A helical minibinder against a YCII-related protein

We start with a 91-residue minibinder that lays its second and third helices against the target, a YCII-related domain-containing protein from Actinomycetes.

The target sequence: MTARFAYFYLMGADTARIRSSARAHAEHWRTLALADYLGGPFGDRSGGLITFRADDVRDAERMVASDPFFLEGLLDSWTLKEWAVDGAPG

The starting design: SKLEEKNKKEAKKSIKVAEEQVPVYKKELEELKGNKEALEELRREVRRVTESIVKKIAADLESLEEIRKYLDPINKIDDKVLKMIDEYLAQ

Predicted starting complex, target first:
């Protein structure tokens, strides 16, 4: 593969819509079955961090753009960055 | 490119159509006042329409920054319409 990406997001204020979309959000990422996937919400549920491998930034952006949280405008903020992990491949 | 410019033009048109739809929804809401089942069906219809528009915009444009520019007005209009419906449902 490929490059690693880190996707950091913070949830907005519409808690009812966030709760109703949370399952679809989790299902979106689960069905992608991405290599080196590690993701989940923060402990306080204010947002989440999702890291994964993708072919390039364009592919990573398409994965984010298809996430129900992004599509429905439920995020207060988001950042997607290619991530150069220290000690890889160690 | 010609495809990218066409897709931006279509996204701008979707925003304009969504804006023009707001007064239509306002009129429908007054006609449906007190009819909880019809109001809930209208709410589902608005959600379906918005989902279709935002998915197309996200599929057509290439960067998250461009997608966000065109999605944000759509989602803002959607939120406004859903809140109006919820106000009628709370009667």
């Amino acid at each position: 593969m490929t490059a690693r990406f880190a996707y950091f997001y913070l949830m907005g204020a519409d808690t009812a819509r966030i709760r109703s979309s949370a399952r679809a959000h989790a299902e979106h990422w689960r069905t992608l079955a991405l290599a080196d996937y590690l993701g989940g919400p923060f402990g306080d549920r204010s947002g989440g961090l999702i890291t994964f491998r993708a072919d390039d930034v364009r592919d990573a952006e398409r994965m984010v753009a298809s996430d129900p949280f992004f599509l429905e405008g439920l995020l207060d903020s988001w950042t997607l960055k290619e991530w150069a992990v220290d000690g890889a491949p160690g | 490119s010609k495809l990218e410019e066409k897709n931006k033009k279509e996204a701008k048109k979707s925003i304009k159509v969504a804006e023009e739809q707001v007064p239509v929804y306002k009129k429908e809401l007054e006609e449906l006042k007190g009819n909880k089942e019809a109001l809930e069906e209208l709410r589902r219809e608005v959600r379906r329409v918005t989902e279709s528009i935002v998915k197309k915009i996200a599929a057509d444009l290439e960067s998250l920054e461009e997608i966000r520019k065109y999605l944000d007005p759509i989602n803002k209009i959607d939120d406004k319409v859903l809140k109006m419906i919820d106000e009628y449902l709370a009667q």

Nothing here is measured in a lab: every structure is computed, and every effect is judged from the predicted interface.

On the binder's third helix, Leu64 settles among target Glu61, Val64, Ala65, Phe70, Trp78 and Leu80. Binder Ile67 and Leu71 also meet target Phe70, and binder Asn75 hydrogen-bonds to the backbone of the target's own Leu71. Salt bridges join binder Arg47 to target Glu72, and binder Asp78 to target Arg17. Each variant is built on, and compared with, the best design so far, which we call the reference.

1. The variant with isoleucine 67 to valine and arginine 68 to tyrosine is set against the reference, and its predicted binding is about the same. Both sit on the third helix. Valine still reaches target Phe70, and tyrosine lies against target Phe70 and Trp78, where arginine only grazes the latter. Binder Asp78 loses its salt bridge, so gains and losses may cancel. Neither edit is kept.

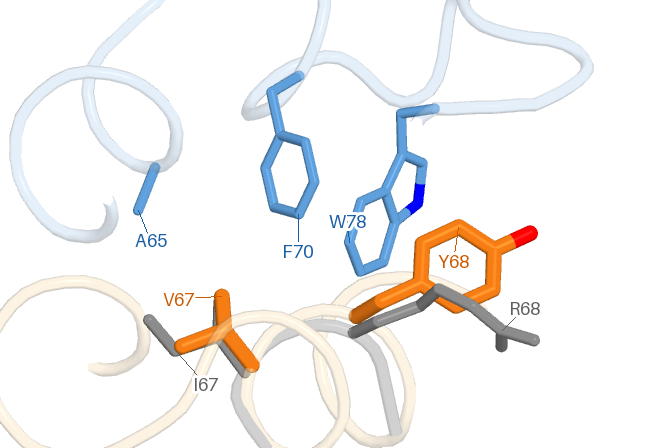
Isoleucine 67 to valine and arginine 68 to tyrosine, with old side chains in gray, new ones in orange, and target Ala65, Phe70 and Trp78 in blue. Only one of the repeated predictions is pictured each time, with dashes for its possible hydrogen bonds; the text follows the consensus of the predictions, so the two can differ.

2. For valine 54 to arginine, the direction of predicted binding is upward. From the second helix, valine touches only target Leu71, while arginine also reaches target Glu72. Its long stem plausibly preserves the nonpolar contact while its charge suits the glutamate, despite target Arg17 nearby. Binder Arg68 also gains a hydrogen bond to the backbone of target Phe70. This variant becomes the reference.

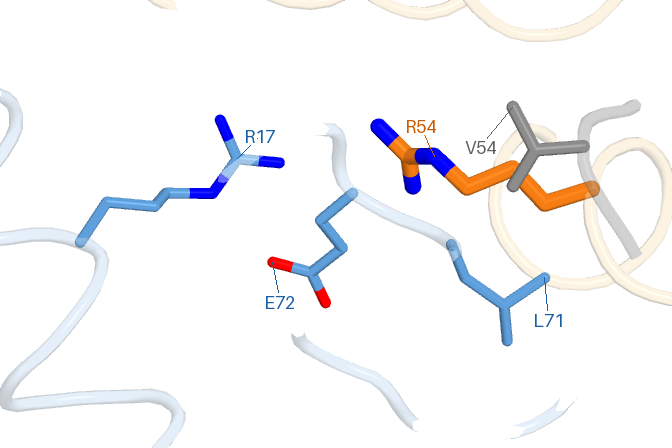
Valine 54 to arginine, beside target Arg17, Leu71 and Glu72.

3. In this binder, alanine 58 to methionine does not appreciably alter modelled binding. Alanine, on the second helix, rests against target Ala65. Methionine adds contact with target Leu71 and a backbone hydrogen bond to target Arg62, but binder Leu71 comes away from target Phe70, perhaps offsetting the gain. Alanine stays.

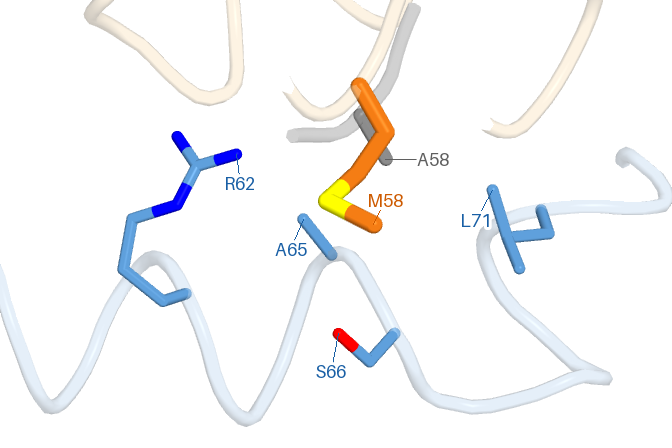
Alanine 58 to methionine, with target Arg62, Ala65, Ser66 and Leu71.

4. Following leucine 61 to glutamine, the target is expected to be bound far worse than by the reference. Neither side chain at this loop position keeps in touch with the target, yet the binder shifts, and its Arg68 and Asn75 lose hydrogen bonds to the target backbone. The leucine may help hold the binder's own shape, and we keep it.

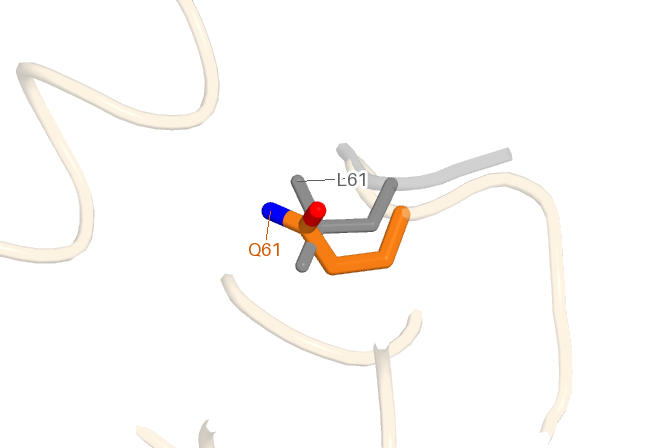
Leucine 61 to glutamine, with the old binder laid onto the new pose and no target residue close enough to draw.

5. The variant with glutamate 65 to alanine and leucine 71 to phenylalanine shows much poorer predicted binding. On the third helix, alanine gives up a faint contact with target Trp78, while phenylalanine meets target Phe70 and Leu71 just as leucine does. Binder Ala58 leaves target Ala65. The bulkier ring may disturb the fit, but we cannot separate the two edits, and both are dropped.

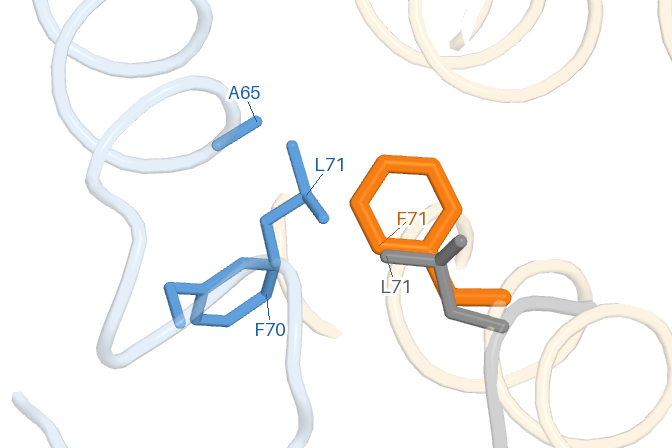
Leucine 71 to phenylalanine, facing target Ala65, Phe70 and Leu71.

6. Set against the reference, the alanine 58 to leucine variant is inferior in computed binding. Like methionine, leucine keeps target Ala65 and adds target Leu71 and the backbone bond to target Arg62. This time, though, binder Ile67 trades target Phe70 for Ala65, and binder Asn75 stops resting against target Glu72. A branched side chain may be harder to accommodate here than a flexible one. The reference stands.

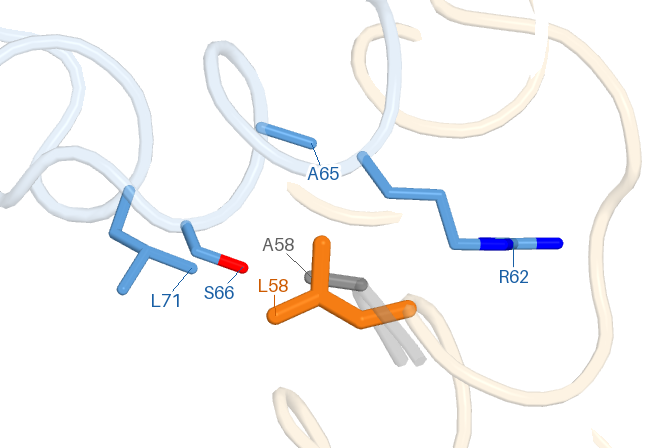
Alanine 58 to leucine, with target Arg62, Ala65, Ser66 and Leu71.

7. For arginine 68 to glycine with asparagine 75 to glutamine, predicted binding goes sharply downward. In the reference, these third-helix residues hydrogen-bond to the backbone of target Phe70, Leu71 and Glu72. Those bonds disappear: glycine only brushes the target, and glutamine lies against target Gly73. Glycine may also loosen the helix. Either edit could be responsible, and neither is kept.

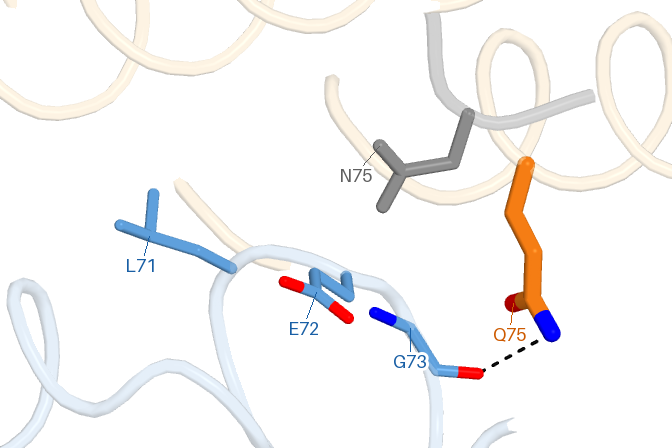
Asparagine 75 to glutamine, near target Leu71, Glu72 and Gly73.

8. In this binder, leucine 64 to valine greatly reduces predicted binding. Valine retains target Glu61, Phe70 and Trp78, but no longer reaches target Val64, Ala65 or Leu80. It is shorter and branches next to the backbone, which probably suits both this largely nonpolar pocket and the helix less well. Leucine stays.

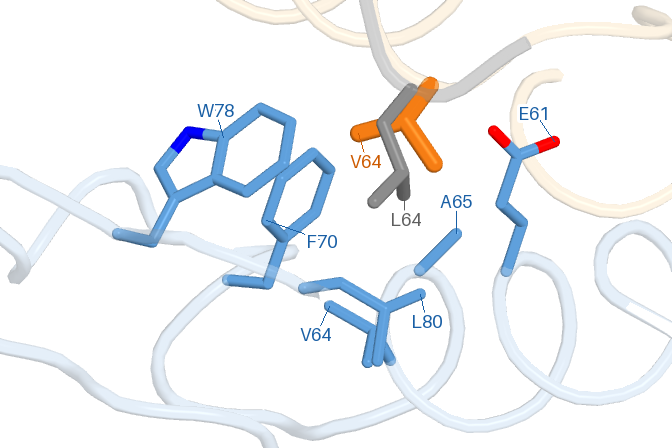
Leucine 64 to valine, among target Glu61, Val64, Ala65, Phe70, Trp78 and Leu80.

9. Following serine 63 to glutamine, we expect the target to be bound far more weakly. Serine sits in the loop just before the third helix, in glancing contact with target Glu61. The variant cannot be placed reliably on the target, so its contacts offer no explanation. Serine often caps the start of a helix, and may do so here. We keep it.

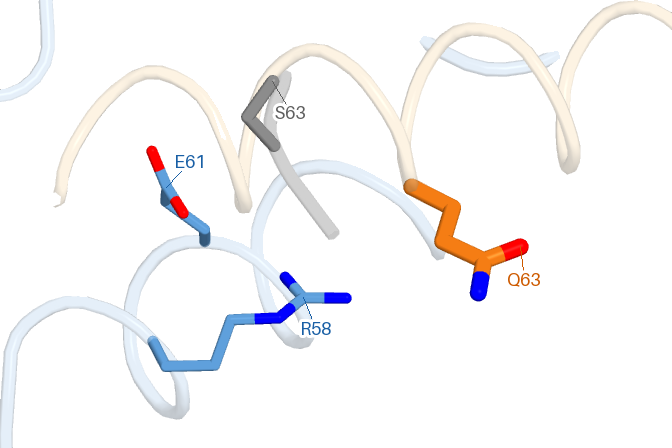
Serine 63 to glutamine, laid onto the earlier design's pose beside target Arg58 and Glu61.

10. The variant with leucine 61 to isoleucine and leucine 64 to asparagine shows much poorer modelled binding. No dependable pose emerges. A polar amide seems a poor substitute for leucine against target Phe70 and Trp78, although the loop edit may contribute too. Both are discarded.

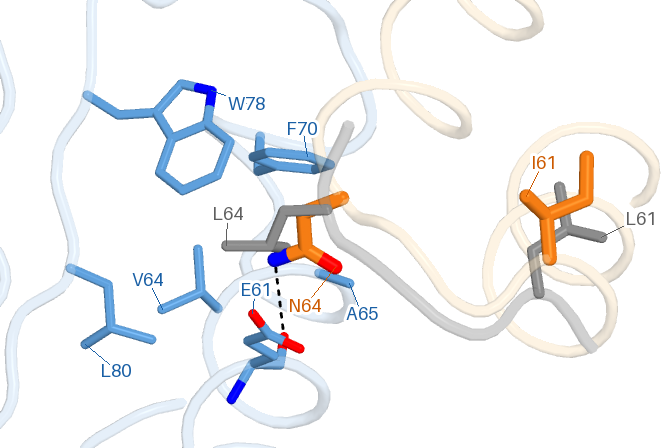
Leucine 61 to isoleucine and leucine 64 to asparagine, with target residues including Val64, Phe70, Trp78 and Leu80.

11. The leucine 64 to alanine variant is compared with the reference, and its predicted binding is inferior. Of the target pocket, only Phe70 and Trp78 remain in contact. Notice that the penalty is milder than with the larger valine, so size alone cannot explain it. Alanine's preference for helices may soften the loss. The reference is unchanged.

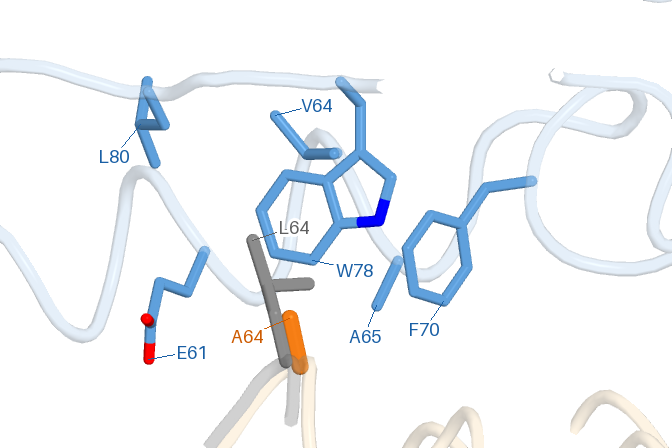
Leucine 64 to alanine, among target Glu61, Val64, Ala65, Phe70, Trp78 and Leu80.

12. For serine 63 to arginine, the direction of computed binding is steeply downward. Arginine could in principle pair with target Glu61, which serine just skims, but the variant has no trustworthy placement. As with glutamine, a long side chain may upset the turn into the helix. Serine remains.

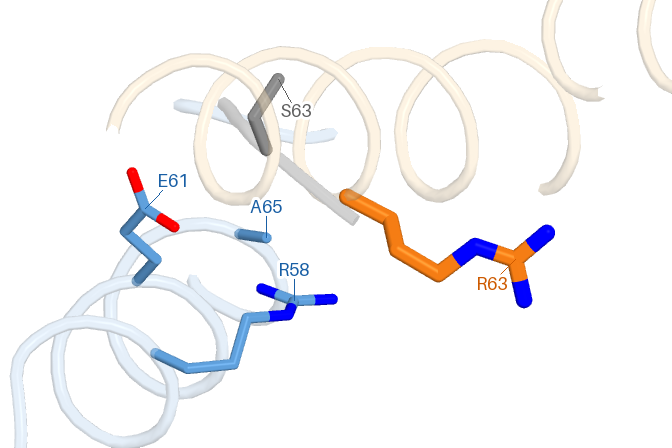
Serine 63 to arginine, laid onto the earlier design's pose near target Arg58, Glu61 and Ala65.

13. In this binder, serine 63 to arginine with leucine 82 to methionine greatly reduces predicted binding. Binder Leu82, on the third helix, has no lasting contact with the target, and the variant's pose is again uncertain. The arginine edit causes a large drop by itself, so we learn only that methionine does not rescue it. Neither is carried forward.

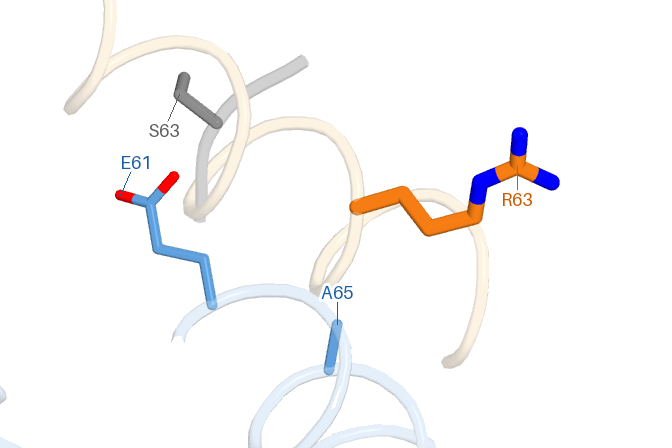
Serine 63 to arginine, with the variant laid onto the earlier design's pose beside target Glu61 and Ala65.

14. Following aspartate 78 to glutamate and tyrosine 88 to lysine, the target is predicted to be bound better than by the reference. Both lie on the third helix. In the reference, Asp78 only just reaches target Arg17, whereas glutamate, one carbon longer, forms a salt bridge with it. Position 88 has no consistent target contact before or after. The bridge is the likelier explanation, but neither edit is tested alone. Both join Arg54 in the new reference.

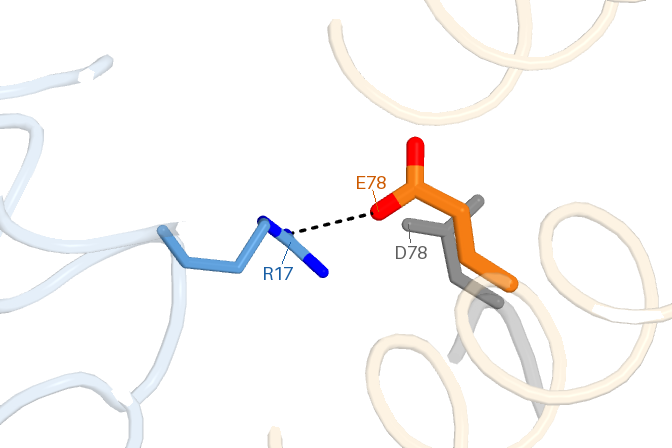
Aspartate 78 to glutamate, beside target Arg17.

15. The leucine 71 to methionine variant shows much poorer computed binding. The binder's leucine spans target Phe70 and Leu71, while methionine holds only the latter. Binder Glu78 also comes near the like-charged target Glu72. Both side chains are nonpolar, which suggests that leucine's shape matters here. We keep leucine.

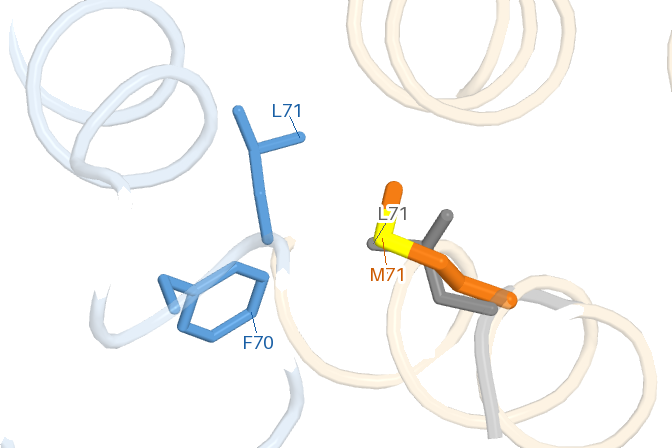
Leucine 71 to methionine, facing target Phe70 and Leu71.

16. Leucine 64 to valine is now set against the updated reference, and its predicted binding is far inferior. Contact with target Val64 and Ala65 is again lost, and a new backbone hydrogen bond from binder Ala59 to target Arg62 apparently cannot compensate. The edit is dropped.

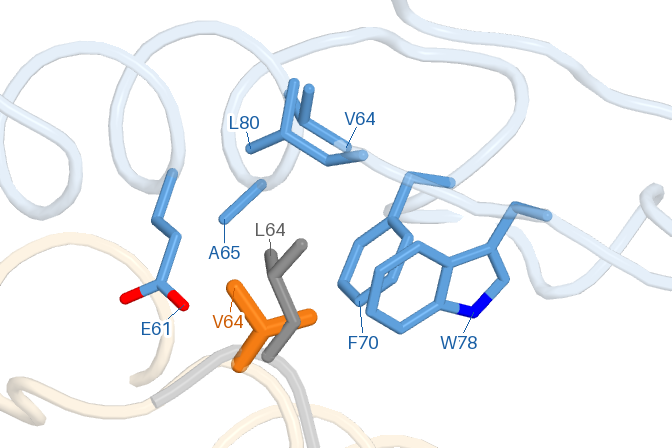
Leucine 64 to valine, with target Glu61, Val64, Ala65, Phe70, Trp78 and Leu80.

17. For leucine 64 to glutamate, modelled binding moves strongly downward. The variant finds no convincing position on the target. Occupying leucine's place would put a negative charge among nonpolar side chains and next to target Glu61, which is probably costly on both grounds. Leucine stays.

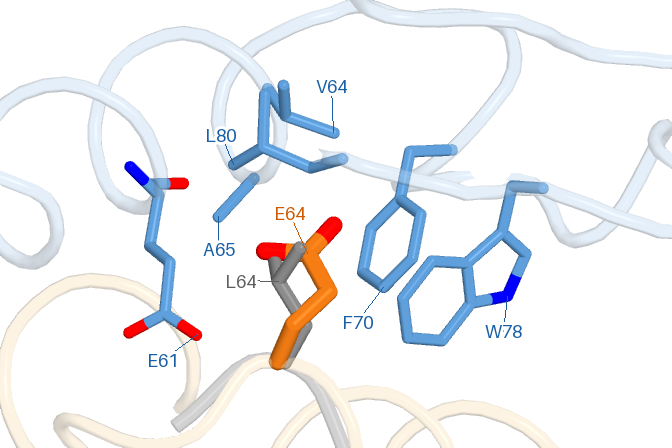
Leucine 64 to glutamate, laid onto the earlier design's pose among target residues including Glu61, Phe70 and Trp78.

18. In this binder, alanine 58 to threonine sharply reduces predicted binding. Threonine keeps target Ala65 and adds the backbone hydrogen bond to target Arg62, so the contacts do not explain the drop. Its branch next to the backbone may sit badly in the helix. Alanine is retained.

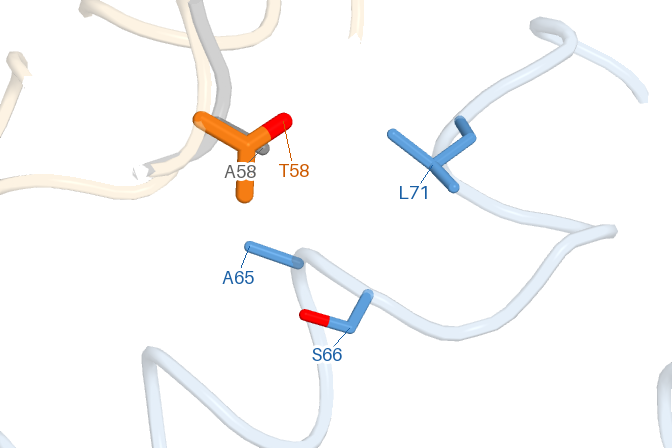
Alanine 58 to threonine, with target Ala65, Ser66 and Leu71.

19. Following isoleucine 67 to glutamate and leucine 71 to isoleucine, the target is expected to be bound far worse than by the reference. Both original residues lean on target Phe70. Neither replacement holds a stable contact, and the binder adopts a different pose. A new charge and an altered shape plausibly spoil this nonpolar patch, though their shares are unknown. Neither edit is kept.

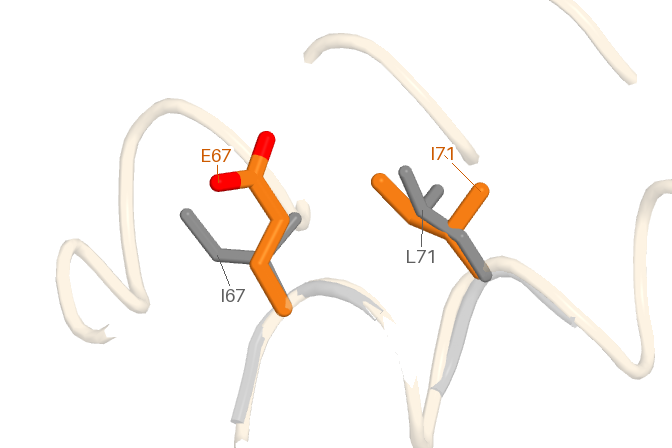
Isoleucine 67 to glutamate and leucine 71 to isoleucine, with the old binder laid onto the new pose and no target residue close enough to draw.

The best design overall is variant 14, carrying valine 54 to arginine, aspartate 78 to glutamate and tyrosine 88 to lysine. Its interface is modelled with confidence, and it is predicted to bind far better than the starting design.

Its sequence: SKLEEKNKKEAKKSIKVAEEQVPVYKKELEELKGNKEALEELRREVRRVTESIRKKIAADLESLEEIRKYLDPINKIEDKVLKMIDEKLAQ

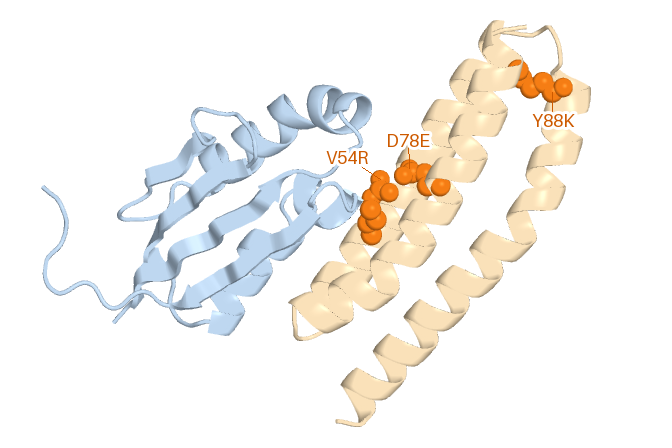
The whole final complex, with the target in pale blue, the binder in pale orange, and binder Arg54, Glu78 and Lys88 as orange spheres.

So what does this target want? At the center, the predictions favor a closely fitted nonpolar surface: leucine at binder position 64 for the pocket around target Phe70 and Trp78, leucine at 71 across target Phe70 and Leu71, and a nonpolar residue at 67. Beside these, they favor keeping binder Arg68 and Asn75, which hydrogen-bond to the target backbone, although tyrosine at 68 is tolerated in the starting design alongside valine at 67.

At the rim, they favor long, charged side chains: arginine at 54 against target Leu71 and Glu72, and probably glutamate at 78 for target Arg17. They also favor leaving the binder's loop residues Leu61 and Ser63 alone, however little these touch the target, and nothing tried at 58 improves on alanine. The things to avoid are smaller or polar residues at 64, substitutes for leucine at 71, branched residues at 58, and long side chains at 63.